User: The target is an addiction module antitoxin from Actinomycetes: MSSTYRTVFRPEAQAELRKAPRDMALRILVKLTERETDPLGYNTTALVSQPDRRRLRVGDYRVIYTIDEGELTVWVVRVGHRSTVYDT
The starting design is a 66-residue minibinder: SEENDELVRHHYRLMIKAKREAGKSKRARKTYEAKRMLFLLALEIAGLTPEEEEAKKAEAEKELNQ

Here is the predicted structure of the unmutated complex.
Amino acid sequence: MSSTYRTVFRPEAQAELRKAPRDMALRILVKLTERETDPLGYNTTALVSQPDRRRLRVGDYRVIYTIDEGELTVWVVRVGHRSTVYDT
Amino acid sequence: SEENDELVRHHYRLMIKAKREAGKSKRARKTYEAKRMLFLLALEIAGLTPEEEEAKKAEAEKELNQ
Repeated sequence: MSSTYRTVFRPEAQAELRKAPRDMALRILVKLTERETDPLGYNTTALVSQPDRRRLRVGDYRVIYTIDEGELTVWVVRVGHRSTVYDT
Repeated sequence: SEENDELVRHHYRLMIKAKREAGKSKRARKTYEAKRMLFLLALEIAGLTPEEEEAKKAEAEKELNQ
């Protein structure tokens, strides 16, 4: 039996998604949807400095999200190129 | 492009599936609202005209009714 999570973007993450290359942004949406049945799964890792945040890798991009298990919600808080996502 | 079109149809199908369940519970309604946001983001990013948007919705609906 698996729980299915919903994906919601915080406004900052929405703005960041719109700035990414079009094909990358659309891939990120698909990859997040694929994670809704397994938000702790393959290609995700907890952040060392903020262990309540997880990172999903999509090509050269990283998606930072938190999981609200009570609401079955994945909150996307940041989207960015791997070279910049740690600076903020 | 064909890949972008499929991504838009994909999110539309997810939204419509969730819409069909939305009346069953508060959680199902929240799921529908989240899928709607994802579909609207996908539409905006793909840059479809209103006419292209309607065509993709119709294609996705045919696929759901198979």
How does it sit?

Advisor: Mainly on its second helix, which runs from target Arg6 past Phe9 to the target's helices around Arg18 and Leu26. Its first helix also touches target Leu26. All structures and binding effects here are computed predictions, not experimental results.

User: What does mutating the binder with Leu14Phe + Leu41Gln do?

Advisor: Computed binding goes down sharply. Originally, Leu14 in helix 1 grazes target Thr33, and Leu41 in helix 2 rests against target Phe9 and Gln14. The variant has no reliable pose. Losing hydrophobic contact may hurt, but neither mutation can be singled out.

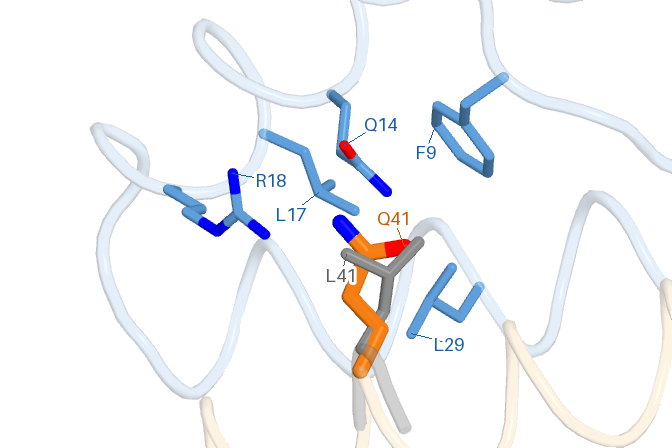
Leu41Gln near target Phe9 and Gln14, with the old side chain gray, the new one orange and target residues blue. Only one of the repeated predictions is pictured each time, with dashes for its possible hydrogen bonds; some don't hold up in repeat predictions, and the text doesn't count them.

User: And Ile45Tyr?

Advisor: It is predicted to bind worse. Ile45 nestles among target Leu17, Arg22, Ala25 and Leu26. Tyrosine trades target Arg22 for Arg18 and Leu29, while binder Leu41 and Glu44 shift their contacts, suggesting the ring is too bulky.

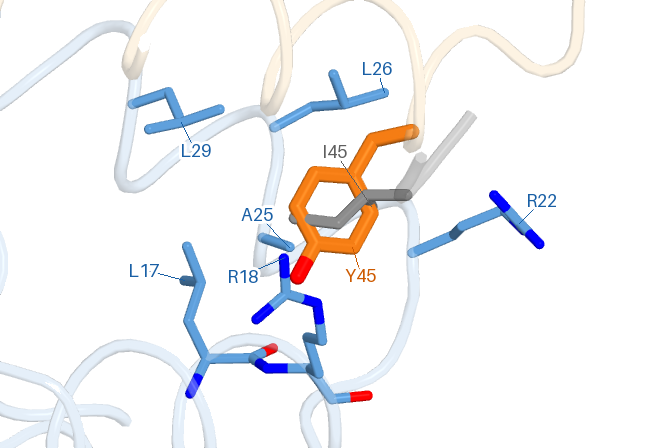
Ile45Tyr among target Leu17, Arg18, Arg22 and Leu26.

User: What about Arg27Gln + Lys56Leu?

Advisor: This pair is predicted to bind far better and becomes the running best, the base for what follows. Arg27 puts a positive charge beside target Arg6, whereas neutral glutamine hydrogen-bonds to that residue. Position 56, in helix 3, makes no lasting contact either way. Relieved repulsion is a plausible reason, though neither mutation is tested alone.

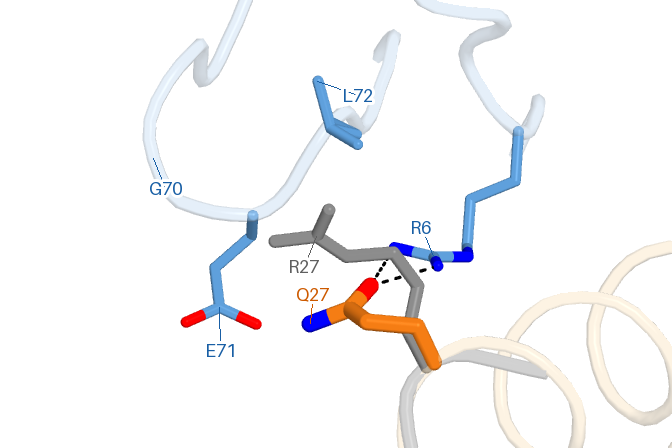
Arg27Gln near target Arg6 and Leu72.

User: How does Lys30Asp + Leu38Tyr fare?

Advisor: It is predicted to diminish binding greatly. Binder position 30 switches its salt bridge from target Glu71 to Arg6, and binder Gln27 loses its hydrogen bonds there. Tyr38 keeps leucine's contacts with target Thr7 and Phe9, adding a hydrogen bond to the former. Either competition for the arginine or tyrosine's bulk could be responsible.

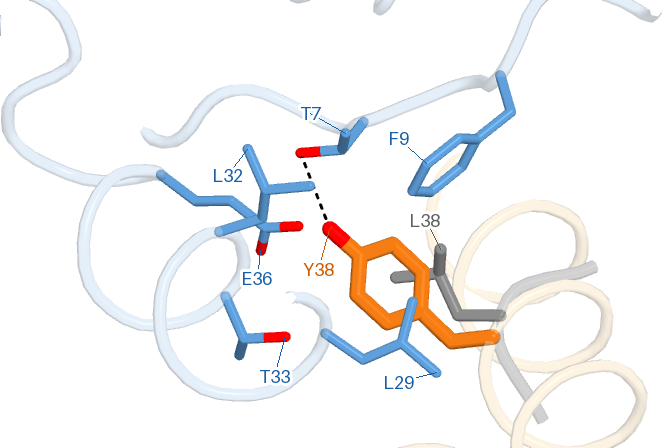
Leu38Tyr beside target Thr7, Phe9 and Leu29.

User: And Lys30Tyr + Glu44Lys?

Advisor: Computed binding goes down steeply. Tyr30 gives up the salt bridge to target Glu71, and Lys44 turns an attraction to target Arg18 into a meeting of like charges. Both lost pairings may contribute.

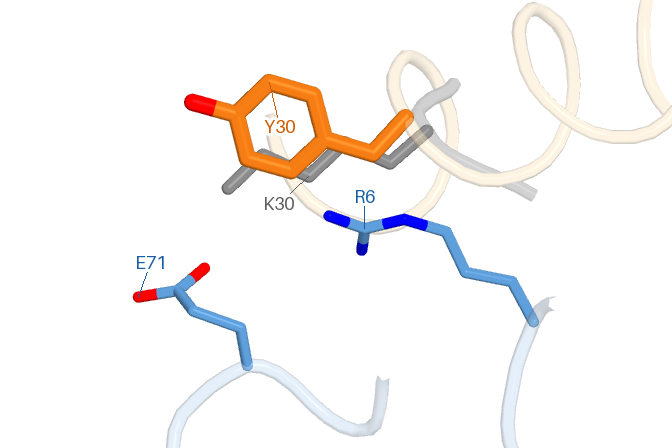
Lys30Tyr near target Arg6 and Glu71.

User: What does Lys30Gln do?

Advisor: Predicted binding is about the same, so Lys30 stays. Glutamine loses the bridge to target Glu71 but hydrogen-bonds to target Arg6, while binder Gln27 stops doing so. That salt bridge therefore seems replaceable.

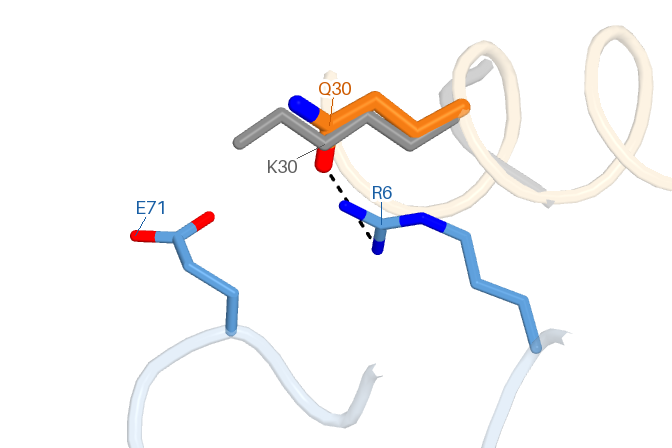
Lys30Gln beside target Arg6 and Glu71.

User: And Arg36Lys?

Advisor: Computed binding hardly moves. Both side chains are positive, and neither steadily touches the target from this spot on helix 2.

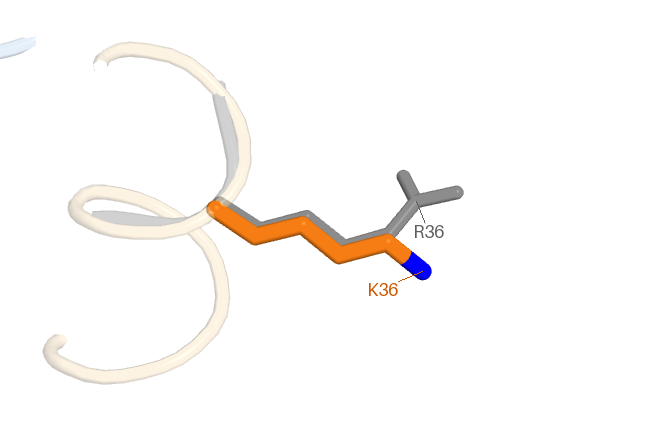
Arg36Lys, with no target residue close enough to draw.

User: What about Leu7Trp?

Advisor: It is predicted to bind about equally well. Leu7, in helix 1, lies against target Leu26 and Val30. Tryptophan keeps both and reaches target Arg27, but the extra surface brings no evident benefit.

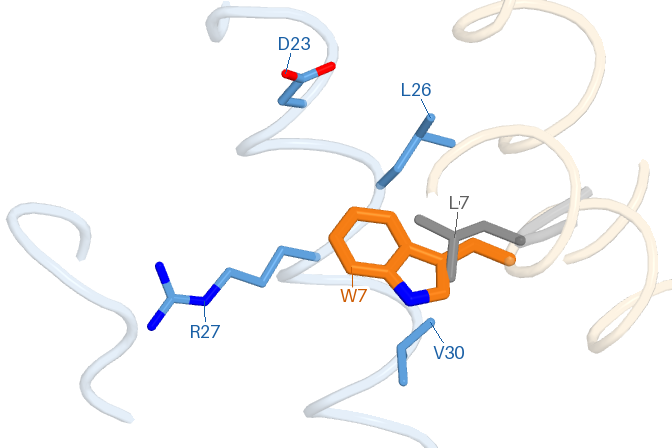
Leu7Trp near target Leu26, Arg27 and Val30.

User: And Lys35Tyr?

Advisor: This variant is predicted to bind much worse. Lys35 forms a salt bridge with target Glu36, which uncharged tyrosine only brushes, and binder Leu38 loses touch with target Thr7. The charge pair probably matters, although the ring may also fit poorly.

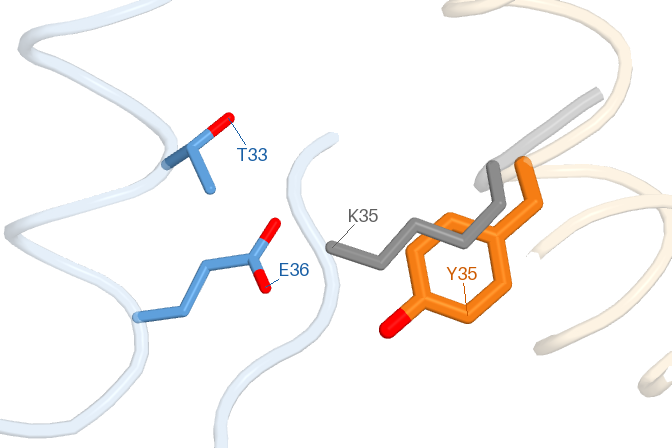
Lys35Tyr near target Thr33 and Glu36.

User: How does Asn4Gly + Gln27Leu compare?

Advisor: It is predicted to diminish binding substantially. Asn4 hydrogen-bonds to target Asp23 and leans on target Leu26; glycine, which tends to loosen helices, retains only a faint touch on the latter. Leu27 keeps the backbone hydrogen bond with target Arg6, but its nonpolar side chain cannot make glutamine's other one. Either loss could matter.

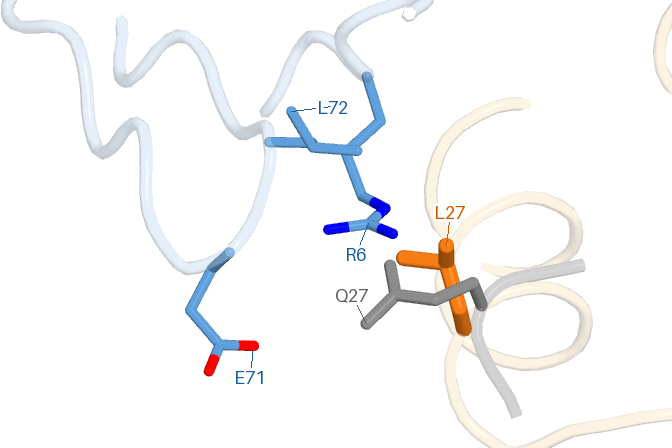
Gln27Leu near target Arg6, Glu71 and Leu72.

User: What happens with Ala34Glu?

Advisor: Computed binding goes down a long way. Ala34 tucks against target Arg6. Glutamate gains a hydrogen bond to the backbone of target Thr7 but brings negative charge near target Glu36. Binder Gln27 also loses its hydrogen bonds, and binder Met37 leaves target Val8, suggesting crowding as well as repulsion.

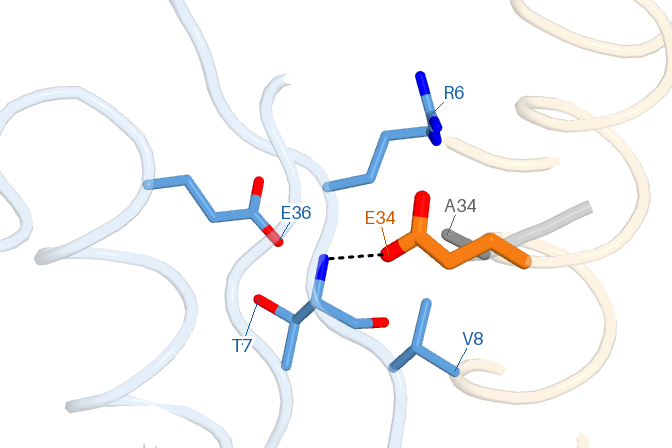
Ala34Glu among target Arg6, Thr7, Val8 and Glu36.

User: And Asn4Asp?

Advisor: Predicted binding holds level. Aspartate still touches target Leu26 and gains a salt bridge with target Arg22, but the hydrogen bond to target Asp23 gives way to neighbouring negative charges. These effects may cancel.

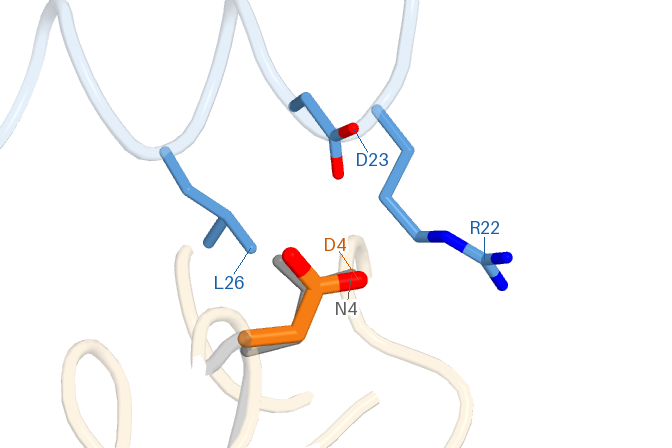
Asn4Asp near target Arg22, Asp23 and Leu26.

User: What about Leu41Tyr?

Advisor: It is predicted to bind worse. Tyrosine keeps leucine's contacts with target Phe9 and Gln14 and hydrogen-bonds to the latter, yet binder Met37 comes away from target Val8. The larger ring may nudge helix 2 out of place.

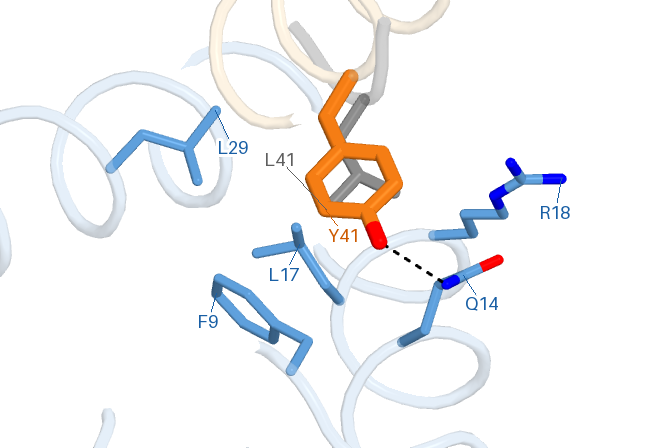
Leu41Tyr beside target Phe9 and Gln14.

User: And Lys19Arg?

Advisor: Computed binding is essentially unchanged. This helix 1 position keeps its charge and has no persistent target contact with either residue. The running best still carries only Arg27Gln + Lys56Leu.

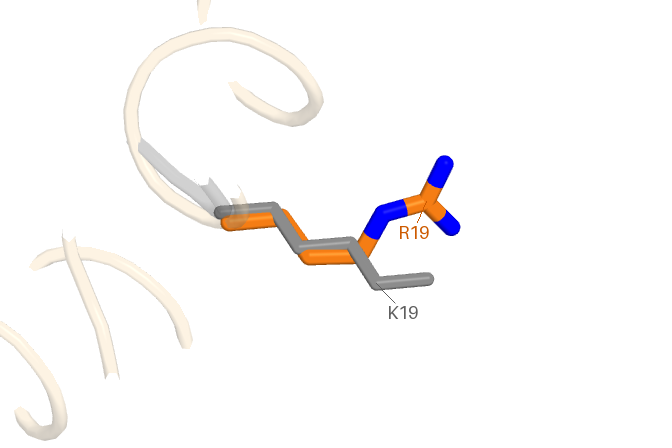
Lys19Arg, with no target residue within drawing range.

User: What does Leu7Ala do?

Advisor: It is predicted to boost binding and joins the running best. Alanine only skims target Leu26 and Val30, where leucine makes fuller contact, while binder His10 gains a hydrogen bond to target Thr33. A smaller side chain may let helix 1 settle differently, though tryptophan's neutral result shows that size alone is no explanation.

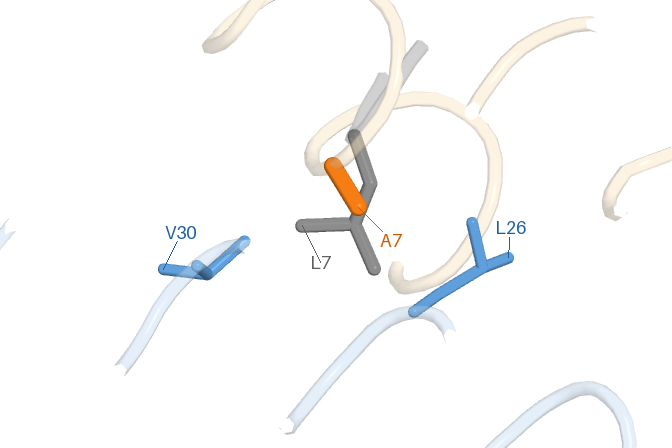
Leu7Ala near target Leu26 and Val30.

User: And Ala34Glu + Leu41His?

Advisor: The pair is predicted to bind far worse. Ala34 against target Arg6 and Leu41 against target Phe9 and Gln14 both become polar, and no dependable pose emerges. Ala34Glu alone is already costly in the earlier variant, so histidine's share is unclear.

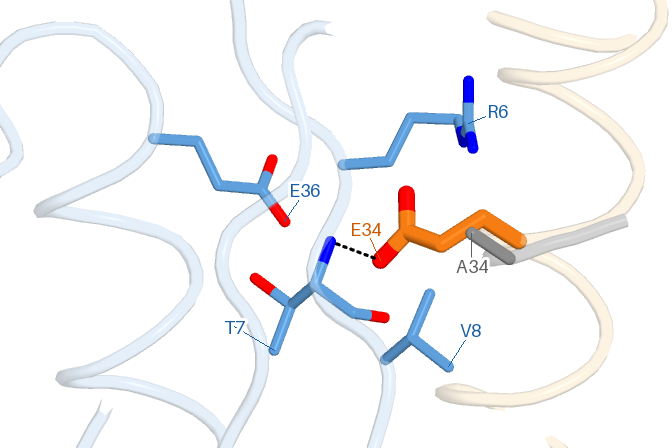
Ala34Glu near target Arg6, Thr7 and Glu36.

User: How about Leu14Met + Leu38Tyr?

Advisor: Computed binding goes down heavily. Met14 loses leucine's contact with target Thr33. Tyr38 extends beyond target Thr7 and Phe9, hydrogen-bonding to target Thr7, Glu36 and the Thr33 backbone, while binder His10 and Gln27 lose contacts. Both variants containing Tyr38 fare badly, hinting at crowding, but neither isolates it.

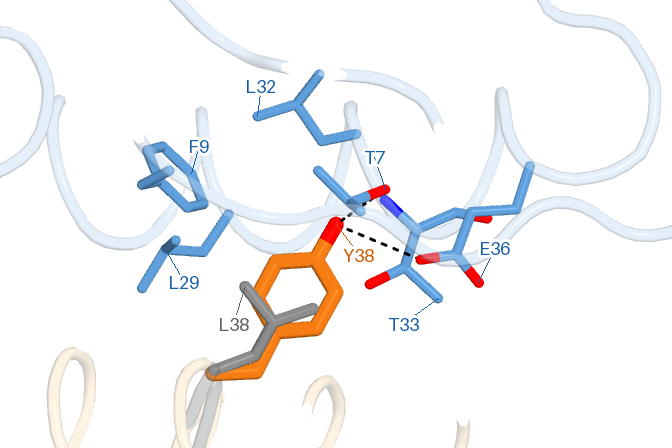
Leu38Tyr among target Thr7, Phe9, Thr33 and Glu36.

User: And His11Leu?

Advisor: Predicted binding stays much the same, so His11 remains. Either residue reaches target Leu29 from helix 1. Binder Asn4 and His10 lose hydrogen bonds, perhaps offsetting any benefit of a more hydrophobic contact.

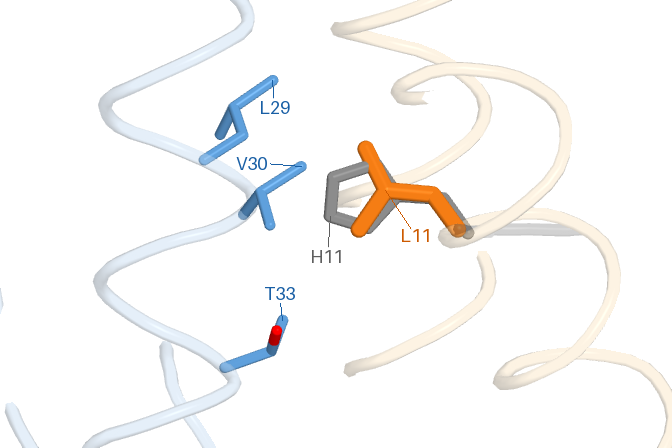
His11Leu near target Leu29, Val30 and Thr33.

User: Which design comes out best overall?

Advisor: The one carrying Leu7Ala + Arg27Gln + Lys56Leu, which has a confidently modelled interface and is predicted to bind far better than the start: SEENDEAVRHHYRLMIKAKREAGKSKQARKTYEAKRMLFLLALEIAGLTPEEEEALKAEAEKELNQ

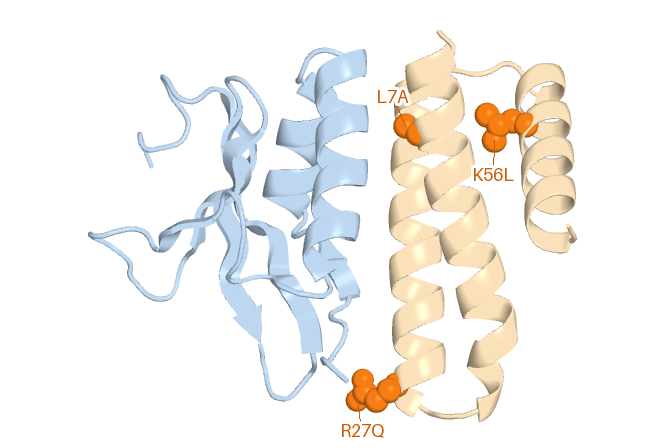
The final complex, with the target pale blue, the binder pale orange and side chains that differ from the start as orange spheres.

User: What does this target want from a binder?

Advisor: The predictions favor a helix with a compact hydrophobic centre: Ala34 against target Arg6, Leu38 and Leu41 around target Phe9, and Ile45 among target Leu17, Ala25 and Leu26. They favor complementary polar partners around it, with Lys35 opposite target Glu36, Glu44 opposite target Arg18, and neutral, hydrogen-bonding Gln27 beside target Arg6. The evidence for binder positions 27, 38 and 44 comes only from paired mutations.

On the binder's first helix, they favor alanine at position 7, with Asn4, His10, His11 and Leu14 lining the target helix from Asp23 to Thr33. Binder positions 4, 11, 19, 30 and 36 tolerate the single mutations tried.

They disfavor tyrosine in the hydrophobic centre or at binder position 35, glutamate at 34, and probably positive charges facing target Arg6 or Arg18. An added hydrogen bond is no guarantee of better predicted binding when the side chain that makes it disturbs its neighbours.